The starting design is a nanobody (VHH) against HUB1, a eukaryotic ubiquitin-like modifier. Every structure and binding outcome here comes from computation, with nothing measured.

Target sequence: MIEVIVNDRLGKKLRVKCLSTDSVGDLKKVLAVQLGTAHGKVALHKGGVNLKDHISLDDYEVHDGTYLELYYL

Starting design: QVQLVETGGGLVQAGGSLRLSCAASGNIPIDSIMGWYRQAPGKQRELVAAILKETPPIYADSVQGRFTISRDNAKNAVYLQMNSLTPEDTAVYFCNAQIYKGDPSELPEQYWGQGTQVTVSS

Computed backbone of the complex, before any changes:
């Protein structure tokens, strides 16, 4: 289990628990429930790179304490 | 067609515990969200807890550390263990399933139980 920090463009930070083996898509679905929106209406970036839904968090080297940027589409 | 039935609500003293159960009939895909929402009188329905597959559950800040959601796919059921209850937890609790229908830009299809009343007295 890892905890990631999801920043929106307004300076708000969400701390989200996940598994490093989870897909980006599964993380977006969990975030979307918490935000009350559709998972296709959010994007996650790491270091300026848009994260693709079918790829696992560990394949993007997302670890405990990693910062991700949230964008609303 | 999905139907959700909650059980386990009731009257409890502050500091007490309750366990809510939700039995689903019909097909609930493993890759669906299941969860609990609550609505107190005069307030909007709010998320309490949700779980997707084997990902870690999410919780409302107000219940973190006191409530535990679990899902049993073999029994087609979801549970909410509620500990250290306070009067502010008084609400109707609804079981929820969210089933994805192909378009990621649209909200998933929502299914709701009838609700079960939880009343916490001081």
């Amino acid at each position: 289990m890892i905890e990631v920090i999801v920043n929106d463009r307004l300076g708000k930070k969400l701390r989200v628990k996940c598994l490093s083996t989870d897909s980006v898509g599964d993380l977006k679905k969990v975030l979307a429930v918490q935000l009350g929106t559709a998972h296709g209406k959010v994007a996650l970036h790491k270091g300026g790179v848009n994260l693709k839904d079918h790829i696992s968090l560990d394949d993007y080297e997302v670890h405990d304490g990693t910062y991700l940027e949230l964008y609303y589409l | 067609q999905v139907q959700l039935v909650e059980t386990g609500g009731g009257l409890v003293q502050a500091g007490g515990s309750l366990r809510l159960s939700c039995a689903a009939s019909g097909n609930i895909p493993i890759d669906s969200i299941m969860g609990w929402y609550r609505q107190a009188p005069g307030k909007q329905r709010e998320l309490v807890a949700a779980i997707l597959k084997e990902t870690p559950p999410i919780y409302a800040d107000s219940v973190q550390g006191r409530f535990t959601i679990s899902r049993d796919n073999a029994k087609n059921a979801v549970y909410l263990q509620m500990n250290s209850l306070t009067p502010e937890d008084t609400a109707v609790y609804f079981c929820n399933a969210q089933i994805y229908k192909g378009d990621p830009s649209e909200l998933p299809e929502q299914y709701w139980g009838q609700g079960t009343q939880v009343t916490v007295s001081s």

Residues are numbered sequentially along each chain, without an antibody numbering scheme. The binder sits on a target helix running from D26 to Q34. In CDR2, L52 lies against target D26, K29 and V30, and I58 against target V30, V33 and Q34. Binder K53 forms a salt bridge with target D26, while binder P56 reaches target M1, K17, C18 and L19. CDR1 residue I33 and framework residue L47 both rest on target V33.

CDR3 covers the loop after the helix. Binder Y100 spans target K29 and H39, and binder L107 rests on target T37 and A38. Binder P104 lies against target H39 and shares a backbone hydrogen bond with target G40. This design is the first baseline, and each mutant is compared with the best design so far.

## Mutant 1: L107V

L107V in CDR3 ranks worse. Leucine covers target T37 and A38, whereas the shorter valine only grazes A38. Binder I33 picks up target K29, but binder P104 loses its hold on target H39 and G40. Leucine's reach probably helps keep CDR3 seated.

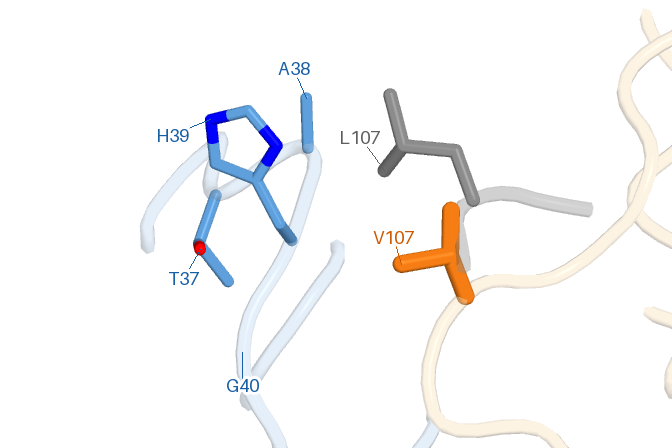
L107V near target T37, A38, H39 and G40, with the old side chain gray, the new one orange and target residues blue. These views use one predicted model apiece and draw its polar contacts as dashes; the text counts only contacts that most of the models share.

## Mutant 2: S105P

S105P is predicted to destabilize the complex. The CDR3 serine only brushes target A38, G40 and K41, yet with proline, which skims target D53, the pose shifts. Binder D31 and I33 engage target K29, while binder P104 leaves target H39 and G40, and L107 leaves target T37. A second consecutive proline may restrict the backbone too much.

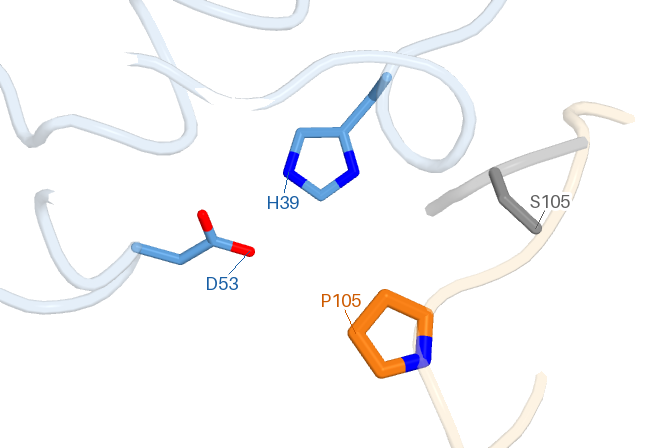
S105P with target H39 and D53, the old binder overlaid on the new pose.

## Mutant 3: Y100V

Predicted affinity is far lower with Y100V. The CDR3 tyrosine touches both target K29 and H39, but valine keeps only H39. It seems too short to replace a ring that can lie along the lysine's hydrocarbon stem.

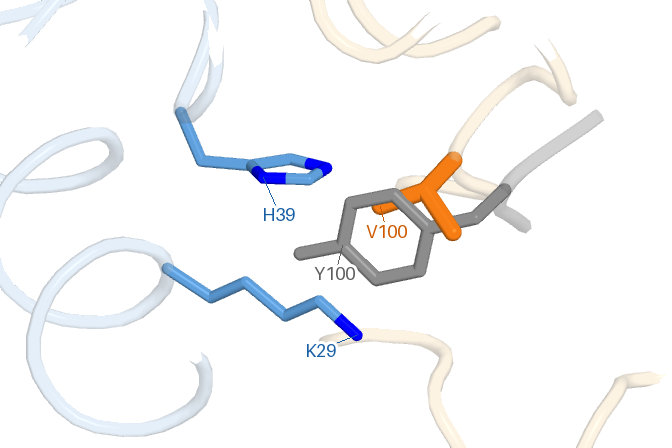
Y100V with target K29 and H39.

## Mutant 4: P104H

P104H is computed to be strongly unfavorable. Histidine finds no stable partner, giving up proline's contact with target H39 and the backbone bond to target G40. Binder L107 also lifts off target T37 and A38. Gains elsewhere, including a salt bridge from binder D31 to target K29 and a hydrogen bond from binder Y100 to the target H39 backbone, apparently cannot compensate.

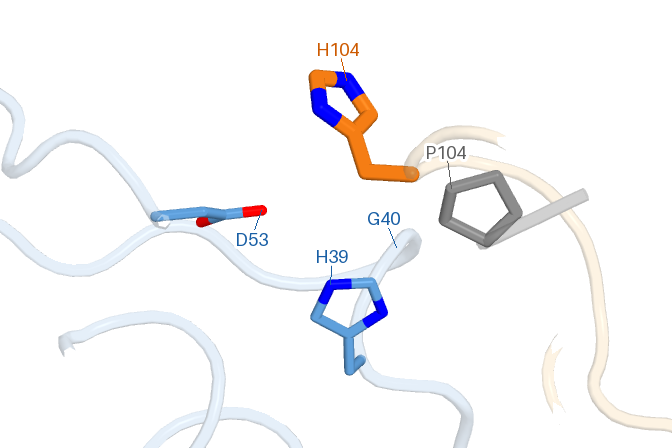
P104H with target H39, G40 and D53.

## Mutant 5: I58M

I58M ranks about level with the baseline and is not kept. Methionine covers the same target V30, V33 and Q34, though binder L47 slips off target V33. Either hydrophobic side chain appears to suit this CDR2 position.

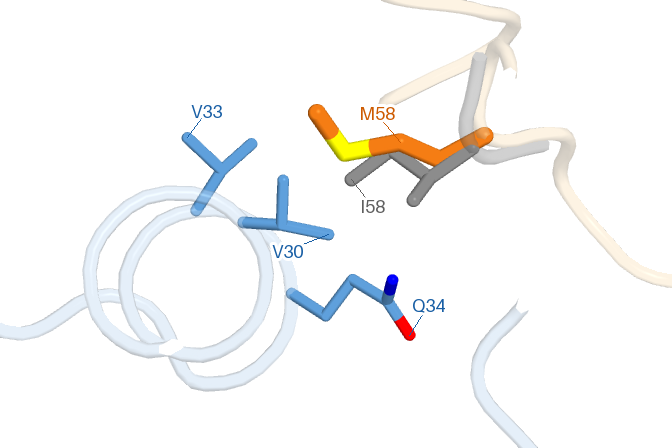
I58M with target V30, V33 and Q34.

## Mutant 6: Y100L

With Y100L, predicted affinity is lower. Leucine holds target K29 but misses H39, the reverse of valine. Binder S105 gains target K41, while binder L52 loses target D26 and V30. Neither aliphatic replacement spans both of tyrosine's partners, which may explain why both fall short.

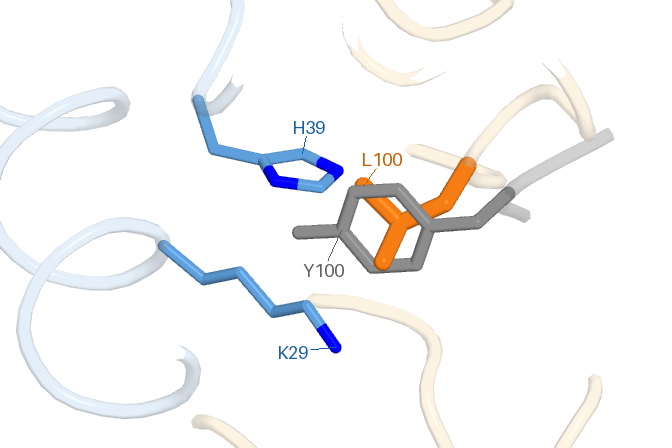
Y100L with target K29 and H39.

## Mutant 7: E54V

E54V in CDR2 leaves predicted affinity essentially unchanged and is set aside. Glutamate hardly reaches target L19, whereas valine settles against target D26 and binder T55 meets target D26 and V30. In exchange, binder K53 loses its salt bridge, L52 leaves target D26, and L47 leaves target V33. The gains and losses seem to cancel.

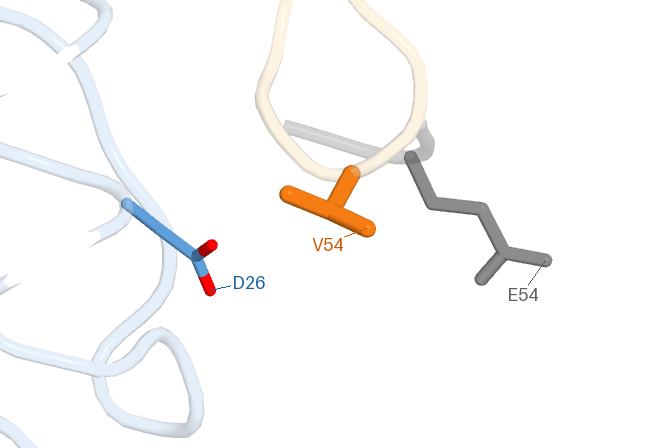
E54V with target D26.

## Mutant 8: P104L

P104L is computed to be roughly neutral, so the baseline stands. Leucine trades target H39 and G40 for G25, K28 and K29, and binder D31 and I33 also engage target K29. Binder L52, Y100 and L107 lose target V30, H39 and T37, respectively. Unlike histidine, leucine finds another surface to lie on, which plausibly offsets the loss of proline's contacts.

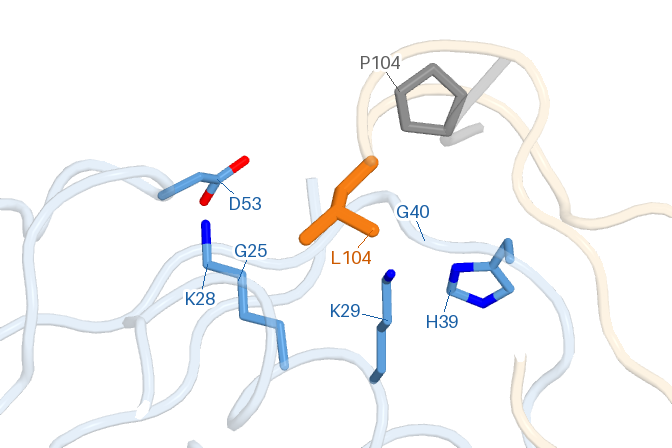
P104L with target G25, K28, K29, H39, G40 and D53.

## Mutant 9: Y100A

Y100A ranks far worse. Alanine holds neither target K29 nor H39, and new contacts from binder I33 to target K29 and binder S105 to target K41 do not rescue it. All three smaller replacements lose ground, suggesting that this site needs the size of the aromatic ring.

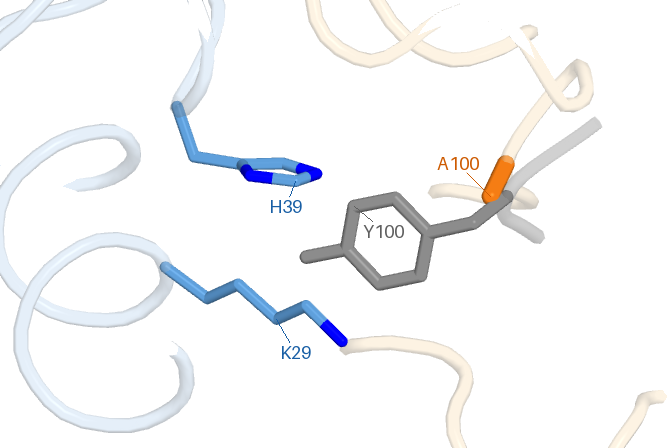
Y100A with target K29 and H39.

## Mutant 10: P56L

P56L is predicted to stabilize the complex and becomes the baseline. Proline lies along target M1, K17, C18 and L19, while leucine keeps C18 and reaches D26 and V30 on the helix. This CDR2 side chain probably fills the nonpolar space between strand and helix better. Binder D31 also gains a salt bridge with target K29, although it comes close to the like-charged target D26.

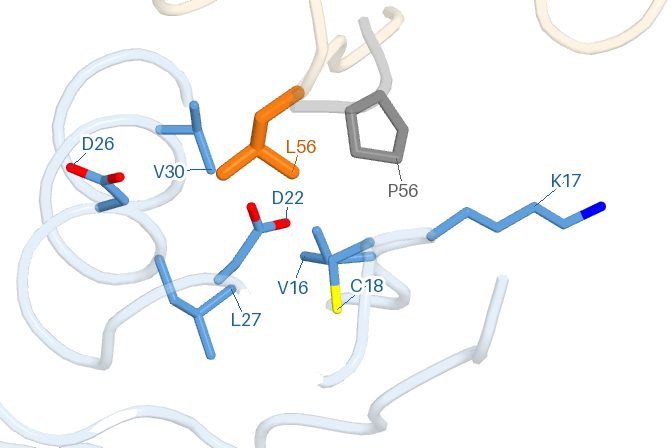
P56L with target V16, K17, C18, D22, D26, L27 and V30.

## Mutant 11: A50R

A50R in CDR2 is predicted to destabilize the complex substantially. Alanine scarcely touches target V33. Arginine presses against it, and binder L47 and I58 both lose that valine. Although binder D31 moves away from target D26, a bulky, charged side chain seems to crowd a patch better served by nonpolar ones.

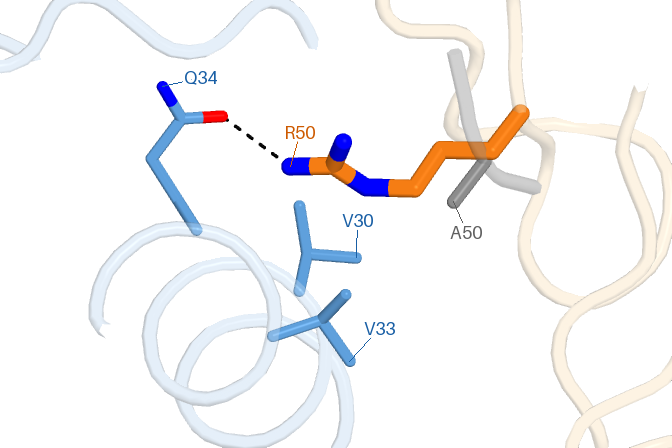
A50R with target V30, V33 and Q34.

## Mutant 12: P57T

Predicted affinity is higher with P57T, which joins P56L in the baseline. Proline only grazes target K17, but threonine forms a backbone-to-backbone hydrogen bond with it. Proline has no amide hydrogen, so replacing it may let CDR2 pair with the target strand. Binder T55 gains a hydrogen bond to target D22, and binder I33 reaches target V30. Meanwhile, binder D31 leaves both target D26 and K29, and I58 leaves target V33.

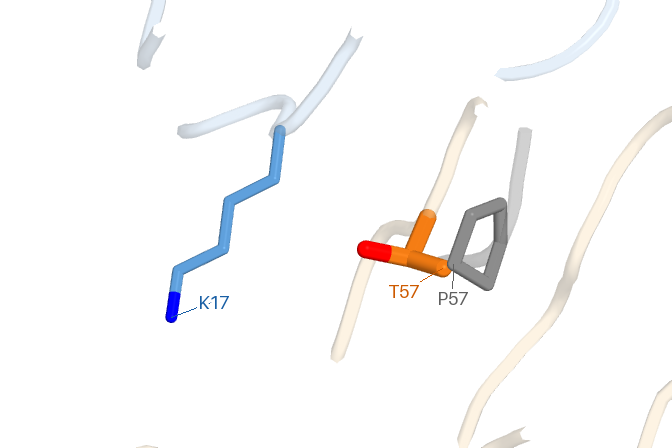
P57T with target K17.

## Mutant 13: E106A

E106A makes no real difference to the ranking and is not adopted. Glutamate and alanine both just brush target A38, so this CDR3 charge appears to contribute little.

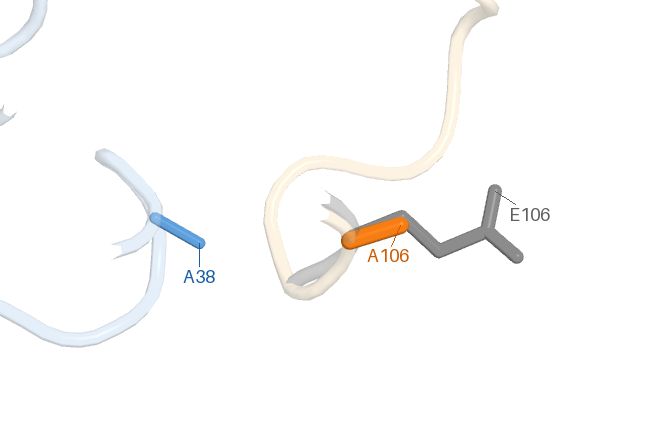
E106A with target A38.

## Mutant 14: I33Y

For I33Y in CDR1, predicted affinity stays about the same, and isoleucine remains. Tyrosine retains target V30 and V33 and adds a hydrogen bond to target Q34. Binder K53 gains a salt bridge with target D22, binder L56 exchanges target V30 for V16 and L27, and binder L47 loses target V33. The added polar interactions bring no net computed benefit.

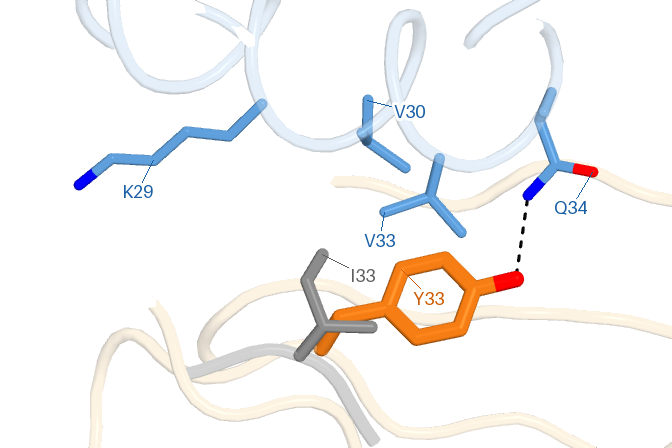
I33Y with target K29, V30, V33 and Q34.

## Mutant 15: T57W

T57W is computed to be unfavorable. Tryptophan preserves the backbone bond to target K17 and adds side-chain contact with target M1 and K17, while binder A50 gains target V33. These contacts do not explain the decline, but they show that touching more of the target need not help.

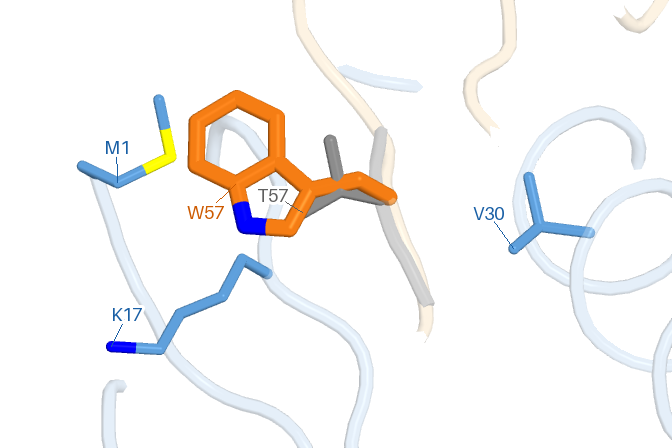
T57W with target M1, K17 and V30.

## Mutant 16: L52R

L52R in CDR2 ranks worse. Arginine keeps leucine's contacts with target D26, K29 and V30 and forms a salt bridge with D26, but it also brings positive charge close to K29. Binder T55 loses its hydrogen bond to target D22. Repulsion and that lost bond may outweigh the salt bridge and the new contacts made by binder I33, T55 and L56.

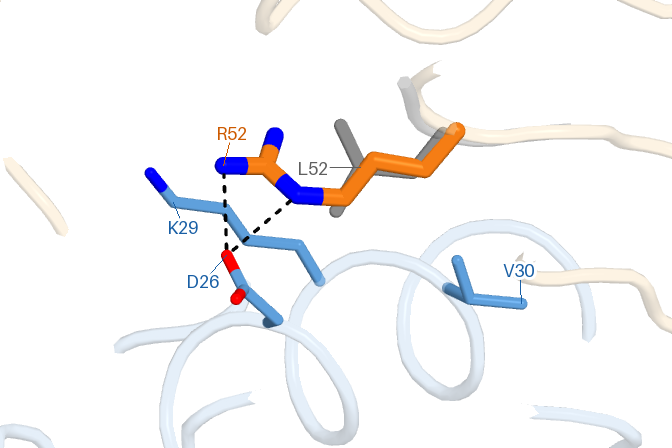
L52R with target D26, K29 and V30.

## The final design

The best design carries P56L and P57T. It ranks far better than the start, and its interface is predicted with confidence.

Final design: QVQLVETGGGLVQAGGSLRLSCAASGNIPIDSIMGWYRQAPGKQRELVAAILKETLTIYADSVQGRFTISRDNAKNAVYLQMNSLTPEDTAVYFCNAQIYKGDPSELPEQYWGQGTQVTVSS

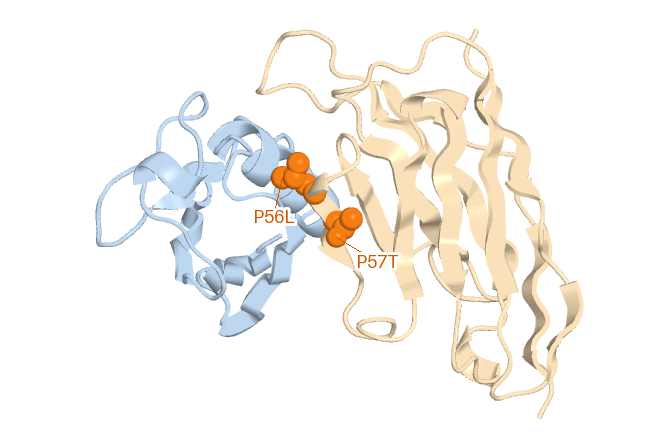
The whole final complex, with the target pale blue, the binder pale orange and the side chains that differ from the start as orange spheres.

## What HUB1 wants from a binder

The predictions favor nonpolar cover over the target helix around V30 and V33, supplied by binder I33, L47, L52, L56 and I58. Methionine is tolerated at binder position 58 and tyrosine at 33. Arginine is disfavored at 50, beside target V33, and at 52, where it faces both target D26 and K29.

Along the target strand, the predictions favor leucine at binder position 56, reaching from target C18 to the helix. At 57 they favor threonine, whose backbone bonds to target K17, over proline or bulky tryptophan. Binder K53 and T55 provide polar partners for target D26 and D22.

In CDR3, the favored arrangement has tyrosine at 100 spanning target K29 and H39, and leucine at 107 covering target T37 and A38. Proline at 104 holds target H39 and G40, though leucine does about as well through different contacts. The substitutions to avoid here, by these predictions, are smaller side chains at 100 or 107, histidine at 104 and proline at 105.